A binder at this site has to satisfy the backbone hydrogen bonds of a β-strand edge while covering nonpolar side chains that lie among polar and charged ones. The target is a LysR substrate-binding domain-containing protein from Staphylococcus. Every structure, gain, loss and tie described here was computed, and none was measured.

Target sequence: MPLLIQNYVSRHPNIKIKQYPAISERATHLILNNEVDFAISSFKIEHRDISWEPIIQDDIYLTVSKEHPLSQCTSLELTQIKDERLIGQIEGYGFRDTIDHILKQEGIVPNYQVEVEDSSAILKLVAMNIGIPFTPKQALRNLDKQTVAIPINNEHCYWEIGLAYKKSHYFTEVASSFKTFSTDYFQNHIT

Starting 88-residue minibinder: GEERRARPPIQIKVGPDGTLYIRIIDPDEDEDDDDDVFIDEEYVNEEHIDQLEFILENEDAIKKLEKMGVSKDDLERMLEALRRVRRR

Computed backbone of the complex, before any changes:
């Protein structure tokens, strides 16, 4: 059946081999199949039938050991970290994807020395001066005493926690602003 | 204490990156167990707890979740349930 595999791939030119994008597909599946009523997530879900709306915006900091030279900065530019050894979550996590997008916009190719699935390990690694992670402001309350959080001078260094749900399940602010939009279209759907 | 019959049970699934999936179970109480919050699959980690703690500090986020049928008290119960699982 090699022709079957070839036909499938040729019909789906954007097939992703890595599993990291599957986080958003998993969320989409659970919501659309009514296995859950909603999700709280840091990754956006872009789907015709799902609303994702931000409920909290959070600033992104750089966390370093007190022994790291950057610890002396009261703020930093992203170009200052281009040669630094980074710690991050593996690819496909919403926060990681946000960071990688920001760095790409600045023309920076990150050097991830350590990649973890569980962000709790990141706080220990930075305290040991193993590398430097980007840290959401909400995680700063858990910082080790041997670390320093430094604000980043970049207007895009923020991330959002959002609420994702099936549009037909809940009323939204967007639906309200299009008063004439949907009632007629619902009634026009084919039975 | 009071019986939990007045509140619908909440099922939580956890996902990577602090993601929480919430299902509010319809009031068919005779089919449900004793717990009003239960956690389904995957390890609870610090991100799940940090996210709920952060939400509970933000009044606008709480109001948006209340529109979805999850009260502030429900959020606090969810946080306690996640902490209990984490400690085990």

The binder's second strand paired with target D37, F38 and I40, and its first two helices lay against the neighboring surface. Each trial made replacements in the parent, the best design up to that point, and was compared with it.

The first trial, I55K, changed a residue in the binder's first helix that rested on target I40, I55 and I56. With I55K applied, predicted binding was greatly reduced. No reliable pose emerged, probably because burying a charge among isoleucines strips it of water and offers it no partner.

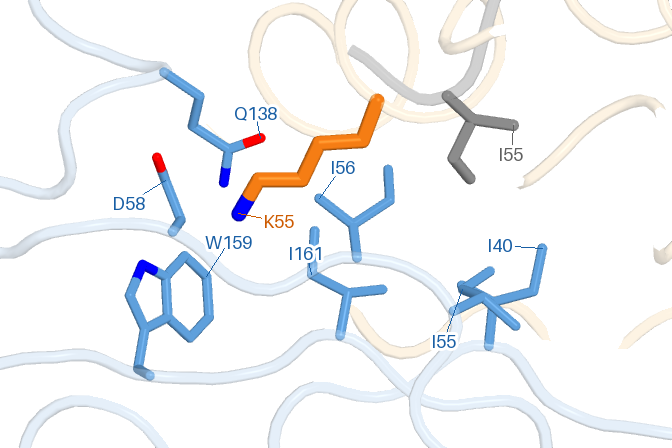
I55K laid onto the parent's pose near target I40, I55 and I56, with the old side chain gray, the new one orange and target residues blue. Throughout, dashed lines are the polar contacts of just the one model drawn; the description keeps to bonds found in a majority of the models.

N45Q lengthened a binder loop residue that had no consistent contact with the target. Carrying it, the modelled complex appeared about as stable as the parent's. The glutamine found no lasting partner either, so the extra methylene presumably mattered little.

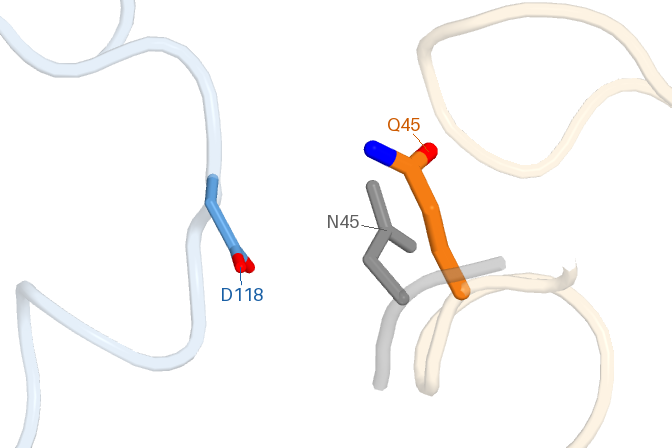
N45Q with target D118.

I22M/A61I/L65F altered binder I22, on the paired strand, and A61 and L65, in the second helix. I22 and L65 both lay against target F38 and I40, while A61 met target I55 and I56. The predicted result was a far looser binder. The pose moved, and although M22 kept the strand pairing, it lost target I40; I61 lost target I56, and F65 traded target F38 for L163. Reshaping so much of a close fit may have displaced the binder, but no single replacement could be blamed.

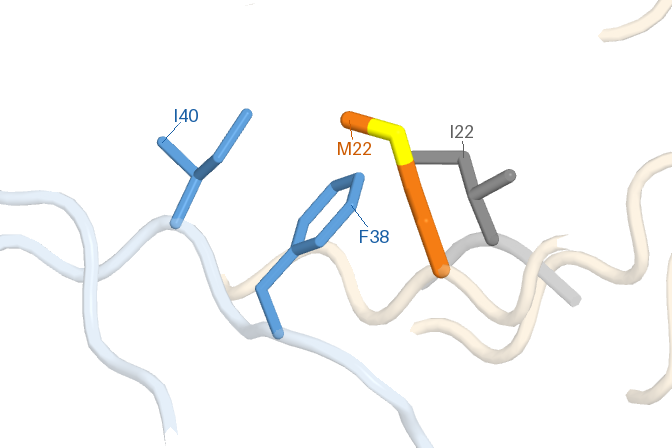
I22M with target F38 and I40.

In R23Y/N45F/E53M, binder R23 had grazed target N34 through D37, N45 had held no contact, and E53 had brushed target R141. Applied to the parent, the set was predicted to disfavor binding. Y23 settled on target V36, F45 met target D118, and M53 engaged nothing. Placing nonpolar groups at this polar rim may have been a poor trade, and binder A61 also left target I55.

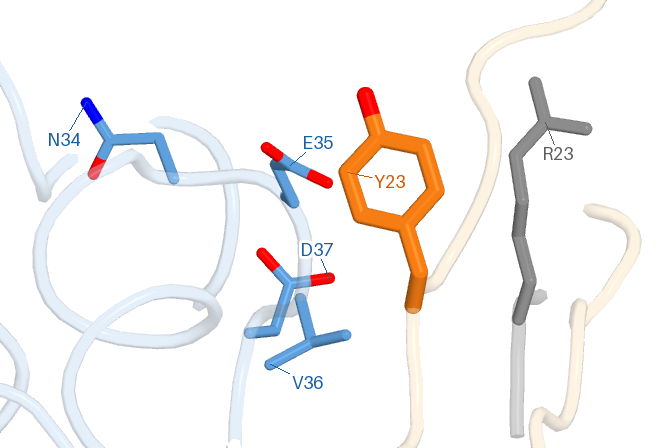
R23Y with target N34, E35, V36 and D37.

V70L enlarged a binder loop residue touching target F38. The variant was expected to bind about equally well. Leucine kept that contact, suggesting that either aliphatic side chain could cover this part of the ring.

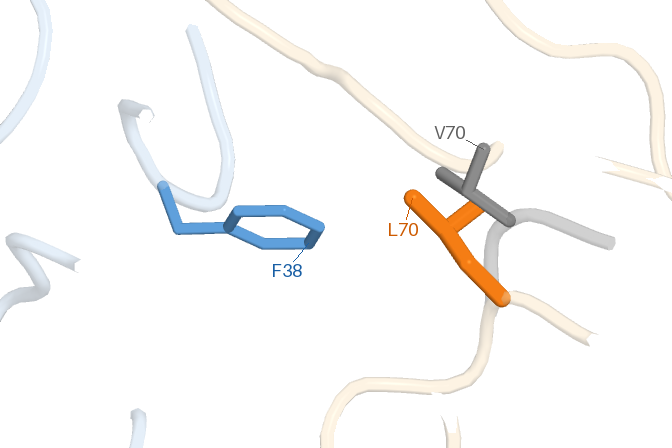
V70L with target F38.

R86T changed a residue in the binder's third helix that did not engage the target. With it applied, predicted binding was maintained. Threonine made no lasting contact either, as would be expected outside the interface.

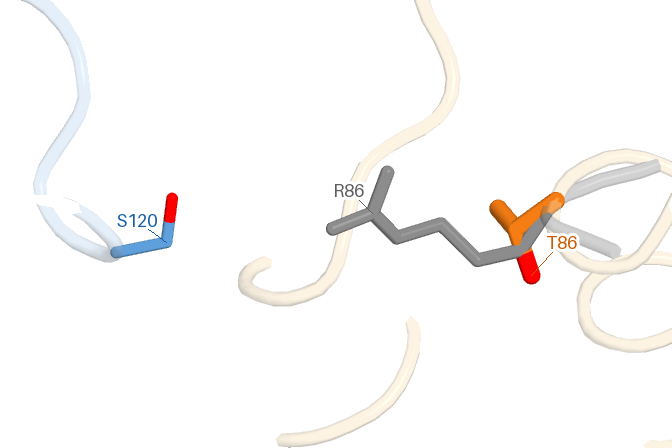
R86T with target S120.

L20I/I24V/M68F involved binder L20 and I24, hydrogen bonded through their backbones to target I40 and D37, and M68, which covered target F38, L163 and Y165. The modelled complex appeared less stable than the parent's. Both backbone interactions survived and F68 added target Y170, so the local contacts did not explain the decline. Binder D17 lost its hydrogen bonds to target S42 and G94, though that need not have been the cause.

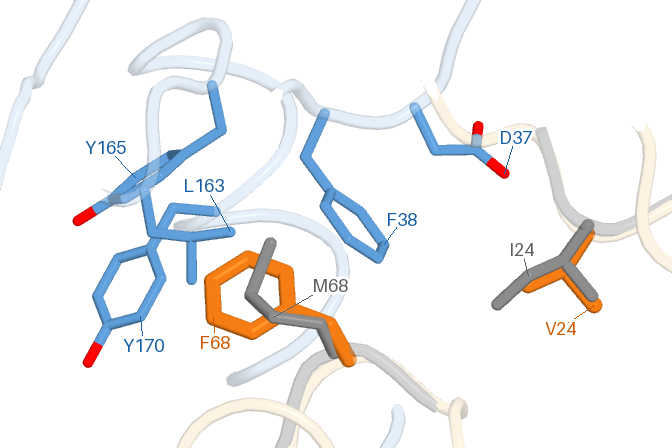
M68F and I24V with target D37, F38, L163, Y165 and Y170.

K13I/I55F/N58M replaced binder K13, which lay on target V36, I55, in the isoleucine cluster, and N58, beside target I56. The computed outcome was much weaker binding. F55 reached target I161 and M58 kept target I56, but I13 only skimmed the surface and the binder shifted. The phenyl ring may have been too bulky for the cluster, although its effect was not isolated.

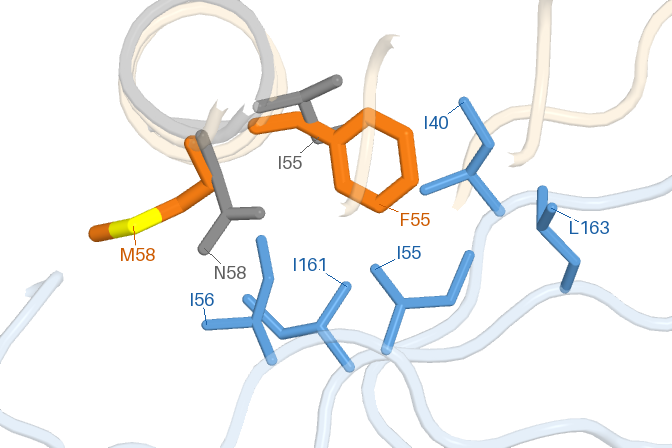
I55F and N58M with target I40, I55, I56 and I161, the old binder laid onto the new pose.

E57A removed a carboxylate from the binder's first helix that had only glanced off target R141. It was predicted to be binding-neutral. Alanine lightly touched target Q138, and the glutamate had apparently contributed little. Binder D17 again lost its hydrogen bonds, this time without evident cost.

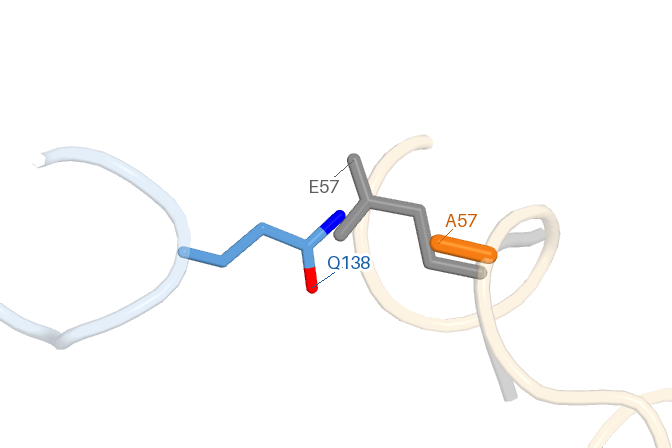
E57A with target Q138, the old binder laid onto the new pose.

Y21F took the hydroxyl off a binder strand residue lying across target A27, L30, V36 and A39. The variant probably bound about as well, according to the prediction. Phenylalanine kept the same neighbors, implying that the ring did the work on this nonpolar patch.

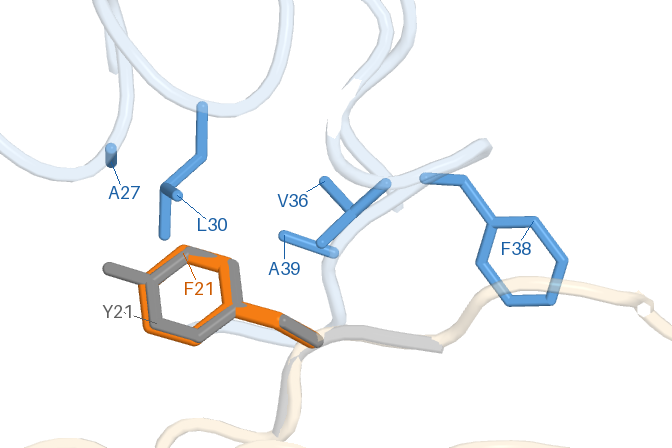
Y21F with target A27, L30, V36 and A39, the old binder laid onto the new pose.

Y21F/E47Q/A61S combined that replacement with changes to binder E47, hydrogen bonded to target Q89 and S119, and A61, against target I55 and I56. With these applied, predicted binding was reduced. F21 held its place, Q47 bonded only to target S119, and S61 bonded to the backbone of target I55, while binder L65 came away from target F38 and I40. Since Y21F alone had been neutral, the lost charge or the hydroxyl amid nonpolar packing was the likelier cause.

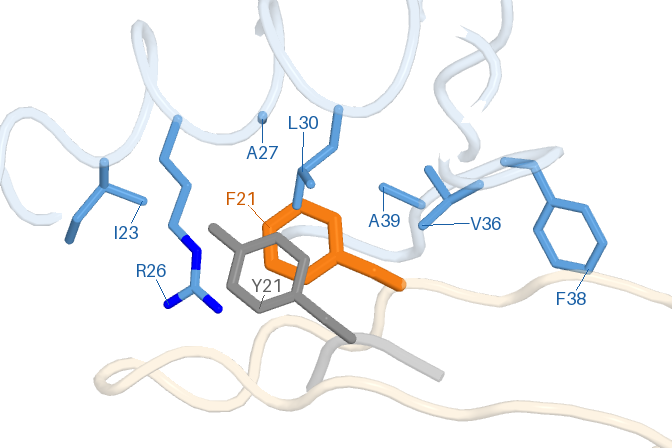
Y21F with target A27, L30, V36 and A39.

I22Y/I24F/A61L enlarged binder I22, on target F38 and I40, I24, backbone-bonded to target D37, and A61, on target I55 and I56. The complex was predicted to be far less stable than the parent's. It yielded no dependable pose from which to read contacts, but crowding along the paired strand and second helix was a plausible reason.

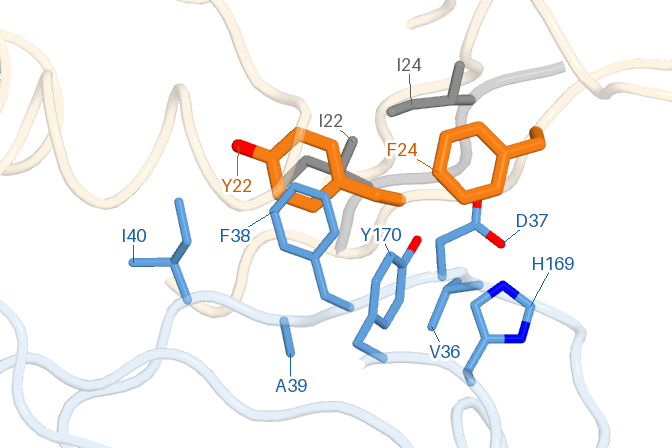
I22Y and I24F laid onto the parent's pose near target D37, F38 and I40.

P27L/F54M/L65I changed binder P27, in a loop clear of the target, F54, against target I56, D58 and Q138, and L65, on target F38 and I40. The prediction was a tighter binder, and it became the parent. L27 stayed out of contact, M54 kept the old neighbors and added target I161, and I65 exchanged target I40 for I55. Flexible methionine and branched isoleucine may have fitted the surface more closely, but the credit belonged to the set.

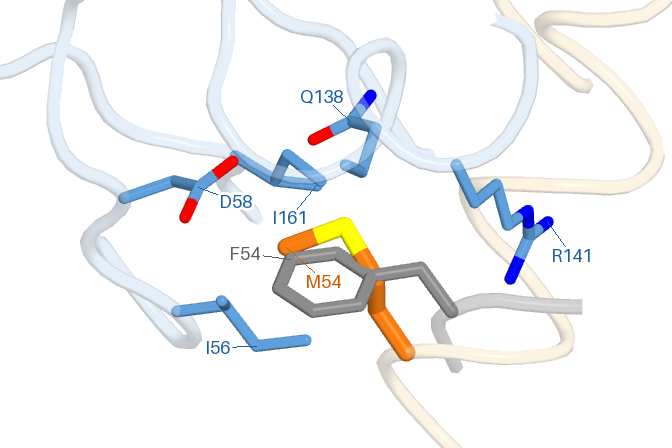
F54M with target I56, D58, Q138 and I161.

D17N neutralized a binder loop residue that, in the new parent, touched target I23, F43 and Y93 without hydrogen bonding. It was predicted to favor binding and was carried forward. N17 formed a backbone hydrogen bond with target G92, lay against target Y93 and G94, and hydrogen bonded to target D97. An amide can donate to a carboxylate that would repel aspartate, which likely explained the gain.

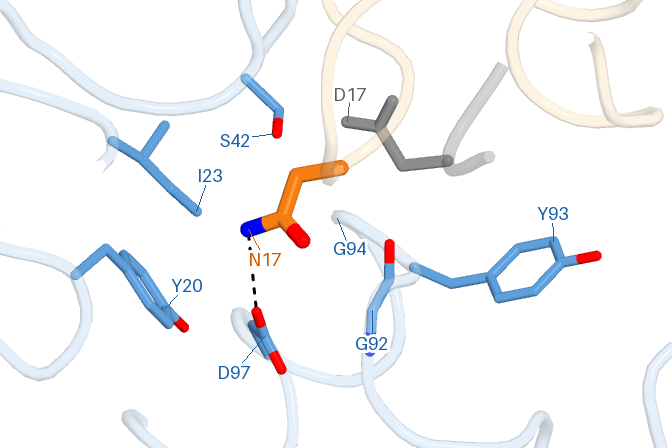
D17N with target G92, Y93, G94 and D97.

I22Y was then tried alone, replacing the binder isoleucine that paired with target D37 and F38 and rested on target F38 and I40. The variant was predicted to bind worse, and the parent was retained. Tyrosine kept those contacts, so they did not account for the loss; the position may simply have suited a compact, branched side chain.

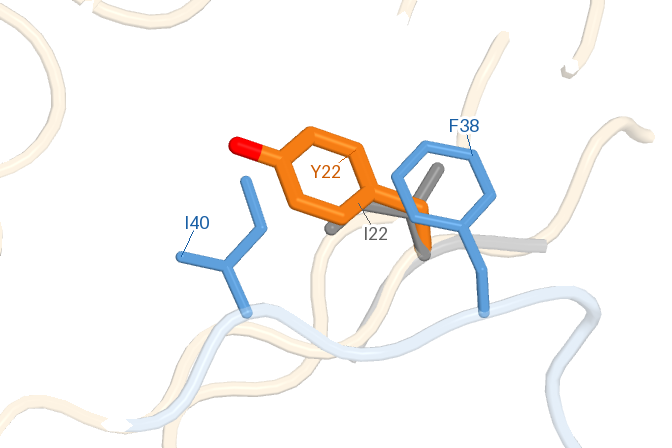
I22Y with target F38 and I40.

The best design overall carried D17N/P27L/F54M/L65I. It had a confidently modelled interface and was predicted to bind better than the start.

Final sequence: GEERRARPPIQIKVGPNGTLYIRIIDLDEDEDDDDDVFIDEEYVNEEHIDQLEMILENEDAIKKIEKMGVSKDDLERMLEALRRVRRR

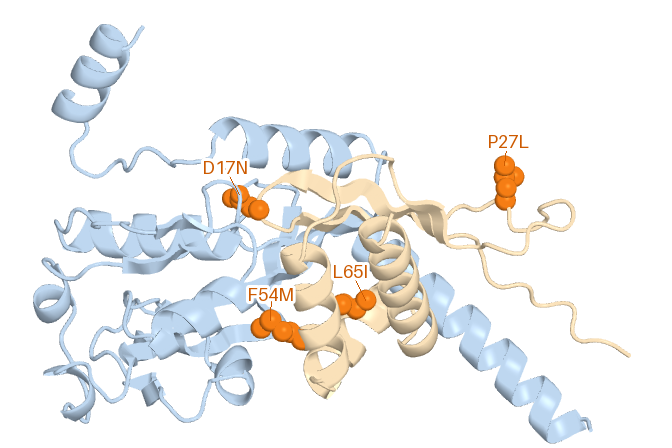
The final complex, with the target pale blue, the binder pale orange and the side chains that differ from the start as orange spheres.

The predictions favored a binder whose residues 20 to 24 paired with the target's strand edge, with isoleucine at 22 and an aromatic ring, tyrosine or phenylalanine, at 21. Beside that strand, target F38, I40, I55, I56, I161 and L163 were best covered by closely fitting nonpolar residues: binder M54, I55, A61, I65 and M68, with valine or leucine at 70. At the polar end, a neutral amide at binder 17 was preferred near target D97, and the best design kept binder E46 bonded to target Q89 and S119 and binder E47 to the backbone of target G94 and F95. Binder positions 45, 57 and 86 tolerated the single replacements tried.

The predictions argued most directly against a charge at binder 55 and tyrosine at 22. Larger side chains at 55, 61, 65 or 68, and serine at 61, appeared only in unfavorable combinations, so they remained suspect but individually untested. Added nonpolar bulk was no guarantee of a better predicted fit.